# Reading a nanobody interface on a Cronobacter protein

The starting design is a nanobody that sits with all three CDR loops against its target, a peptidoglycan-binding domain-containing protein from Cronobacter. All structures and outcomes here are computational predictions, and none comes from an assay.

Target: MRHYHKPRIFRLSGSVGACSSNNSEDVAKIQENIIEAGYSRKTGRSIKRDDKCSADTIEAIRWYQRLLNISVTGLCQSHGYLVC

Starting nanobody: EVQLVESGGGLVEAGGSLRLSCVASGLTSSDYIMAWFRQVPGQEREFVSHILWSDGDPYYADSVKGRFTISRDNAKNAMYLQMNELKPDDTAVYYCAALVYPDDDDGYYGPKLFWGQGTQVTVSS

The two are predicted to dock like this:
């Protein structure tokens, strides 16, 4: 069933991170993408799939931005399908 | 290795048109987005447009909507940006970018963002 294979390319409805709207669906998409990118295996840390933009999630966003070699802000903005 | 090569920049009068090209190599899947960004010295890179490679679904920044058209040629692995009704404010270095979800699992799961070298667009008043 396709619901067990989250799409890797998606749209955010708003920004995710510090001082952002942090809609739960958007936060969940970012959390899942970070987990699938190997956050726990590569850093020894974990984040929950809890749809909440906690300090742990913001730290994970910074790691993900480093992985992508972009500005490390802790804030993922949306430009259509482009995030972070 | 993914490589992106832009071309088509130049000097054009306001109201004129240019067509930018970006040829990609090293892309092995359809699970990616290609995009145009632009940058004026001293400012952050600004999103211009992107295209979802799998089905050609385009998206535009409000500042260029209706004037710019992004398109692709799957056979050539090429993306194009047709820029019409150019304004002096469109003057910038234009960068091709690709956000790629590699199918390689050698310990680097997740997307990578690749950049071209940029092509200068100058719109004279």
């Amino acid at each position: 069933m396709r619901h067990y294979h989250k799409p890797r390319i998606f749209r955010l409805s708003g920004s995710v991170g510090a001082c952002s709207s942090n809609n739960s669906e958007d936060v969940a998409k970012i959390q899942e993408n970070i987990i699938e990118a190997g956050y726990s295996r590569k850093t020894g840390r974990s984040i929950k799939r809890d749809d909440k933009c906690s300090a742990d999630t913001i730290e994970a966003i910074r790691w993900y931005q480093r992985l992508l070699n972009i500005s490390v802000t802790g804030l993922c903005q949306s430009h259509g399908y482009l995030v972070c | 290795e993914v490589q992106l090569v832009e071309s088509g920049g130049g000097l054009v009068e306001a109201g004129g048109s240019l067509r930018l090209s970006c040829v990609a190599s090293g892309l092995t899947s359809s699970d990616y987005i290609m995009a145009w960004f632009r940058q004026v010295p001293g400012q952050e890179r600004e999103f211009v447009s992107h295209i979802l490679w799998s089905d050609g679904d385009p998206y535009y920044a409000d500042s260029v909507k209706g004037r710019f058209t992004i398109s692709r040629d799957n056979a050539k692995n090429a993306m194009y940006l047709q820029m019409n009704e150019l304004k002096p404010d469109d003057t910038a270095v234009y960068y091709c970018a690709a956000l790629v979800y590699p199918d390689d699992d050698d310990g680097y799961y997740g997307p990578k963002l690749f950049w071209g070298q940029g092509t200068q667009v100058t719109v004279s008043s």

Numbering is sequential along each chain, not an antibody scheme. Nanobody D31 and D57 form salt bridges with target R8 and R11, while CDR2 and the framework cover the target's H79–L82 loop. CDR3 reaches target R8, I9 and nearby helices.

Each round mutates the parent, the best nanobody so far.

## Round 1

What follows from Y to I at position 101 and Y to F at position 109? In CDR3, Y101 hydrogen-bonds to target N33 and the R8 backbone, and Y109 rests on target R41.

Prediction: The modelled interaction gets weaker, with no reliable pose. Losing Y101's polar anchoring may contribute.

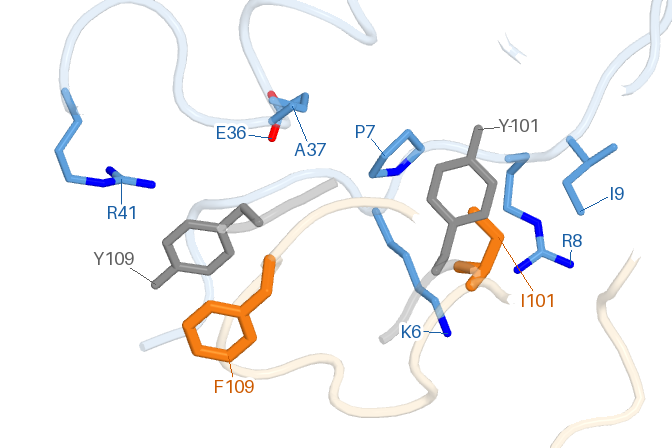
Positions 101 (Y to I) and 109 (Y to F) near target R8 and R41, with old side chains gray, new ones orange and target residues blue. These views use one predicted model apiece and draw its polar contacts as dashes; a bond that most other predictions lack is treated as absent in the text.

## Round 2

What if I to V at position 33 joins those two mutations? CDR1's I33 lies against target I9 and Y81.

Prediction: The trio is computed to be unfavorable, and placement is uncertain. The smaller valine does not rescue the pair.

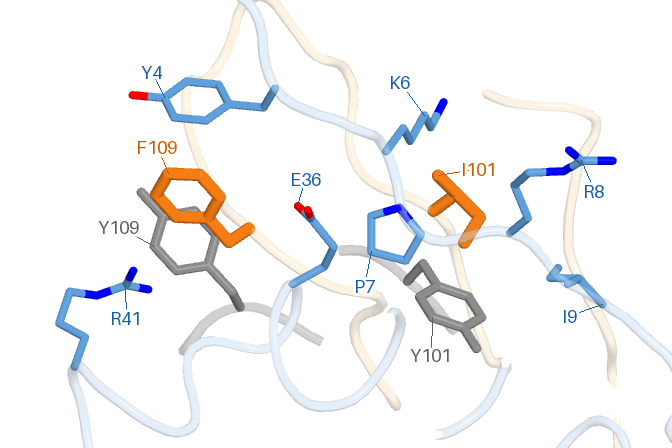
Y to I at position 101 and Y to F at position 109, near target I9 and R41.

## Round 3

How does A to Y at position 35 fare with Y to F at position 109? CDR1's A35 grazes target L82; Y109 meets target R41.

Prediction: The calculation disfavors the pair. Without a dependable pose, the cause is unclear.

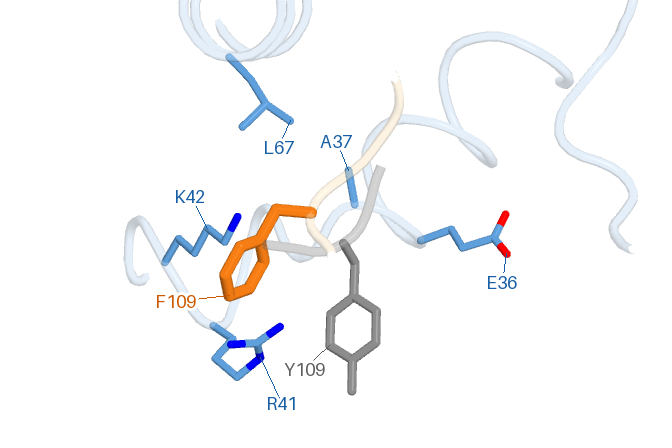
Y to F at position 109, near target E36 and R41.

## Round 4

What about Y to F at positions 59 and 101, plus P to H at position 111? Y59 (CDR2) touches target H79 and G80, Y101 target R8, I9 and N33, and P111 (CDR3) target Y64 and L68.

Prediction: The set is predicted to destabilize the complex, leaving no clear pose. Polar histidine may suit the hydrophobic Y64/L68 patch poorly.

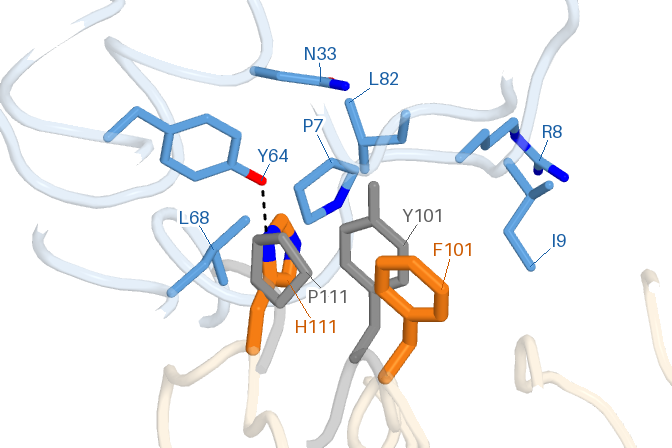
P to H at position 111 and Y to F at position 101, near target Y64 and R8.

## Round 5

What comes of Y to D at position 59, Y to F at position 108 and Y to K at position 109? Y59 contacts target H79 and G80, Y108 nothing steadily, and Y109 target R41.

Prediction: The modelled interaction weakens, and docking is uncertain. Lysine might repel target R41.

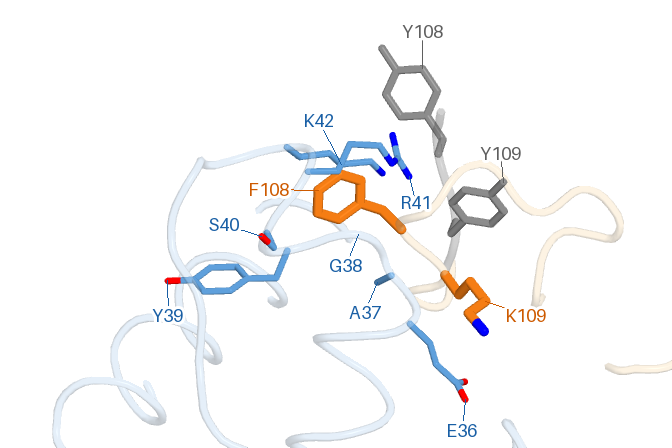
Y to F at position 108 and Y to K at position 109, overlaid on the parent's pose near target R41.

## Round 6

How do Y to A at position 32 and P to L at position 111 fare? CDR1's Y32 brushes target I9; P111 sits on target Y64 and L68.

Prediction: They are predicted to be damaging, with no trustworthy pose. Leucine is also hydrophobic, so proline's shape may matter.

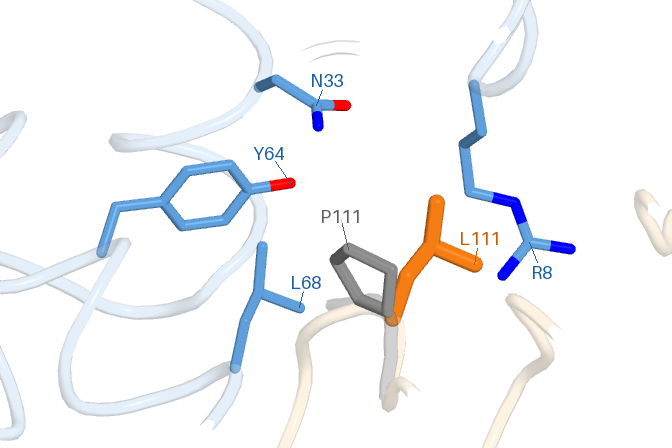
P to L at position 111, overlaid on the parent's pose near target Y64 and L68.

## Round 7

What follows from H to D at position 50, Y to L at position 109 and G to A at position 110? CDR2's H50 hydrogen-bonds to the target's H79 and Y81 backbone, Y109 meets target R41, and G110 skims target A37.

Prediction: The modelled interaction gets stronger, and this becomes the parent. D50 hydrogen-bonds to the target's Y81 and L82 backbone. L109 meets target R8 and forms a backbone hydrogen bond with target E36, A110 contacts target A37, and Y108 gains target G38 and R41. CDR3 plausibly seats better, though credit cannot be divided.

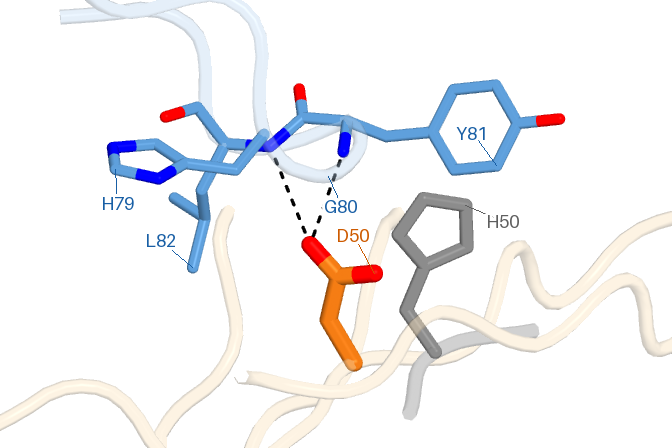
H to D at position 50, beside target H79–L82.

## Round 8

What about A to Y at position 35, Y to I at position 101 and L to F at position 109? A35 grazes target L82, Y101 holds target R8 and I9, and L109 touches target R8 and E36.

Prediction: The calculation favors all three together, and they are kept. The pose shifts: Y35 reaches target V83, I101 target K6, P7 and I9, and F109 the target's N-terminal stretch while retaining E36. D50 gains a salt bridge with target R11. These same side chains appeared in earlier losing variants, so context apparently matters.

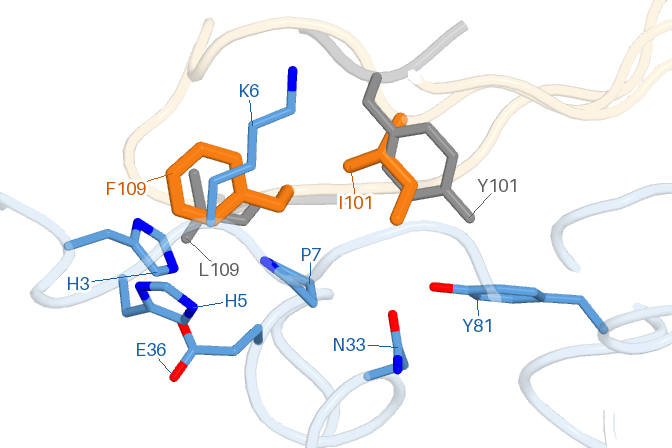
L to F at position 109 and Y to I at position 101, near target K6, P7 and E36.

## Round 9

What comes of P to V at position 58, Y to L at position 108 and F to D at position 109? CDR2's P58 brushes target R11, Y108 covers target A37, G38 and R41, and F109 lies against target P7 and E36.

Prediction: The set is computed to be strongly unfavorable, with no settled pose. Two packing rings disappear, and aspartate may repel target E36.

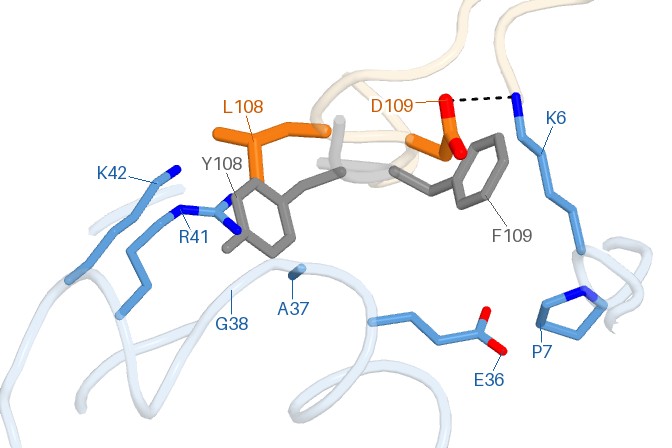
Y to L at position 108 and F to D at position 109, near target E36 and R41.

## Round 10

How do L to G at position 99 and P to H at position 111 fare? CDR3's L99 contacts target I9, L68 and Y81; P111 contacts target Y64, L67 and L68.

Prediction: The modelled interaction gets much weaker, and placement is unreliable. Both mutations probably sacrifice hydrophobic packing.

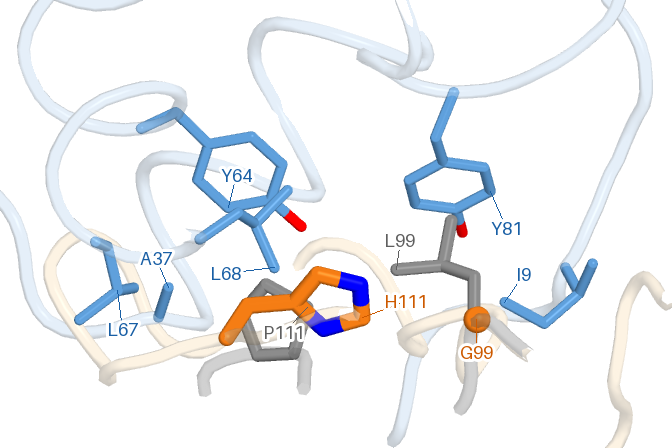
P to H at position 111 and L to G at position 99, overlaid on the parent's pose near target L68.

## Round 11

What about D to E at position 103 and A to I at position 110? CDR3's D103 forms a salt bridge with target K6; A110 skims target A37, K42 and L67.

Prediction: The pair is predicted to stabilize the complex and carries forward. E103 has no steady partner, while I110 presses against target A37. Added nonpolar contact may outweigh the lost bridge.

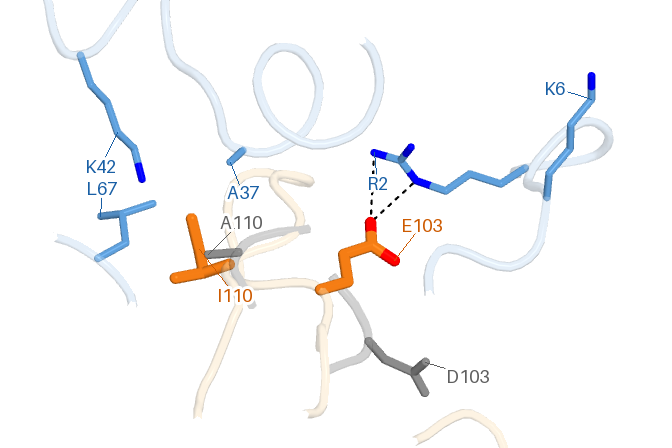
A to I at position 110 and D to E at position 103, near target A37 and K6.

## Round 12

What follows from D to H at position 50 and P to T at position 58? D50 pairs with target R11, which P58 only brushes.

Prediction: The pair is predicted to be tolerated, with little change, and the parent stays. H50 loses the salt bridge, but T58's backbone hydrogen-bonds to target R11, perhaps compensating.

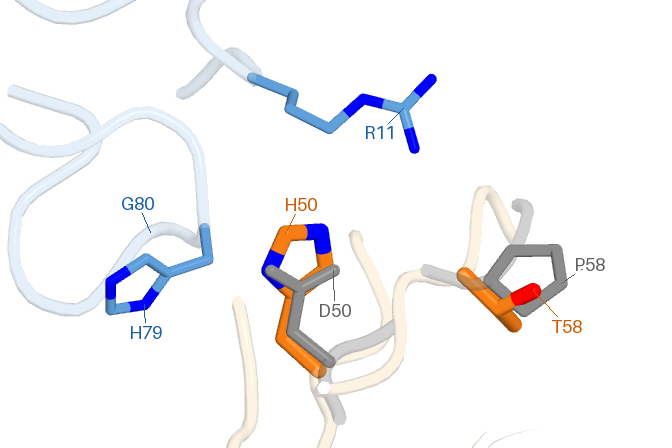
D to H at position 50 and P to T at position 58, near target R11.

## Round 13

What comes of L to D at position 52, P to I at position 58 and K to S at position 112? CDR2's L52 rests on target R11, P58 grazes it, and CDR3's K112 grazes target L68.

Prediction: The calculation strongly disfavors them. D52 forms no salt bridge with target R11, and framework F47 loses target G80. Leucine's packing may be worth more than a charge here.

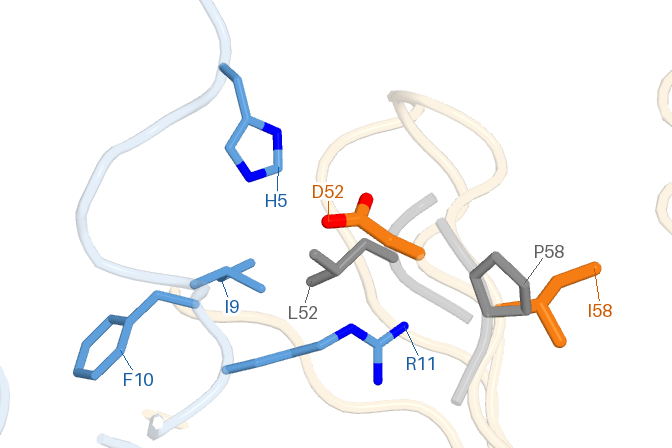
L to D at position 52 and P to I at position 58, near target I9 and R11.

## Round 14

How do S to D at position 30 and P to T at position 58 fare? CDR1's S30 has no steady contact; P58 skims target R11.

Prediction: They are predicted to be advantageous and enter the parent. Neither gains direct contacts, so any effect seems indirect. D31 gains target P7 and a hydrogen bond to the I9 backbone, and L52 moves from target R11 to I9.

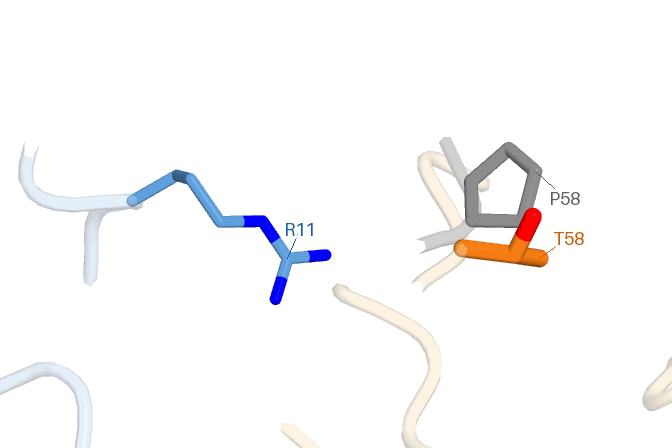
P to T at position 58, beside target R11.

## Round 15

What about Y to F at position 35 and P to T at position 111? Y35 hydrogen-bonds to the target's G80 backbone; P111 covers target Y64, L67 and L68.

Prediction: The pair is predicted to destabilize the complex greatly, leaving no credible pose. The missing hydroxyl, the missing proline ring or both could be responsible.

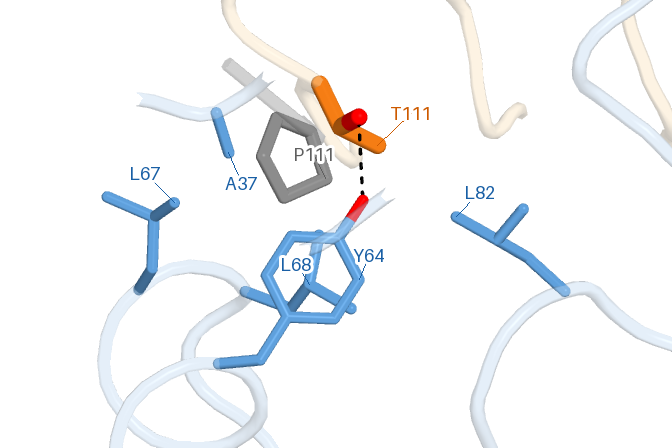
P to T at position 111, near target Y64, L67 and L68.

## Round 16

What follows from L to D at position 52, L to V at position 99 and P to L at position 111? L52 touches target I9, L99 target I9, L68 and V83, and P111 target Y64, L67 and L68.

Prediction: They are predicted to be severely damaging, and docking is uncertain. Three hydrophobic contacts are probably disturbed at once.

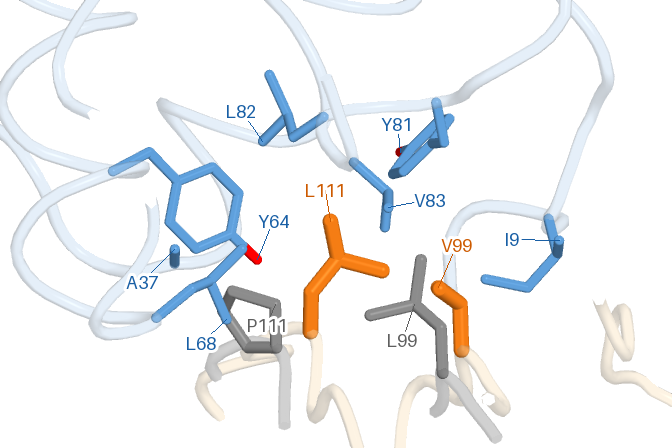
P to L at position 111 and L to V at position 99, near target I9 and L68.

## Round 17

What comes of I to F at position 101, P to F at position 102 and F to Y at position 109? I101 contacts target R8 and I9, P102 nothing steadily, and F109 target R8 and E36.

Prediction: The modelled interaction gets weaker. F101 keeps its partners and F102 finds none, but Y109 retains only the backbone bond to target E36. D31 loses its hydrogen bonds to the target's R8 and I9 backbone, suggesting that the added bulk unsettles neighbors.

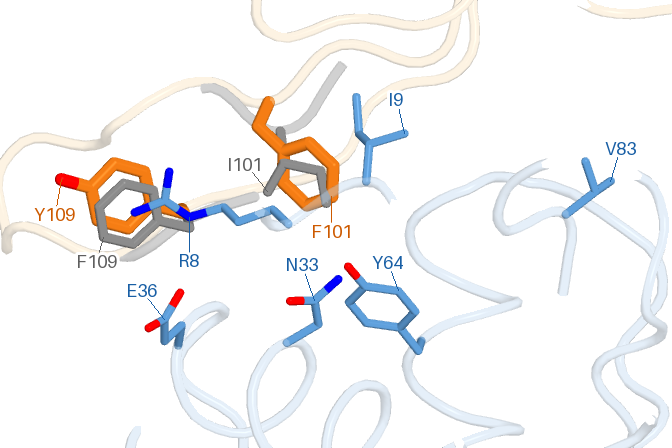
I to F at position 101 and F to Y at position 109, near target R8, I9 and E36.

## What this target wants

The best design comes from round 14, with a confidently modelled interface and predicted binding far stronger than the start's.

Final nanobody: EVQLVESGGGLVEAGGSLRLSCVASGLTSDDYIMYWFRQVPGQEREFVSDILWSDGDTYYADSVKGRFTISRDNAKNAMYLQMNELKPDDTAVYYCAALVIPEDDDGYFIPKLFWGQGTQVTVSS

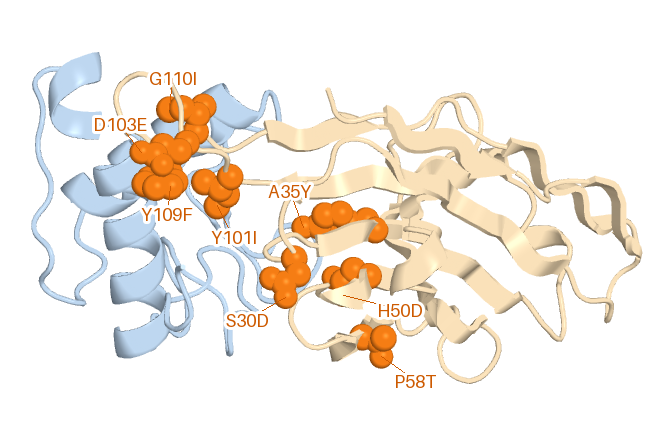
The final complex, with the target pale blue, the nanobody pale orange and side chains that differ from the start as orange spheres.

The predictions favor nonpolar side chains around target I9, supplied by nanobody I33, L52, L99 and I101. Against the target's helices they favor aromatic Y108 and F109, aliphatic I110, and P111 on the Y64/L67/L68 patch. Polar anchors complete the fit: nanobody D31 and Y35 hydrogen-bond to target backbone, while D50 and D57 pair with target R11, though the D50 bridge appears replaceable.

The calculations disfavor variants that replace P111, shrink L99, or put a charge at position 52 or 109. Because these mutations always come with others, each warning is an inference.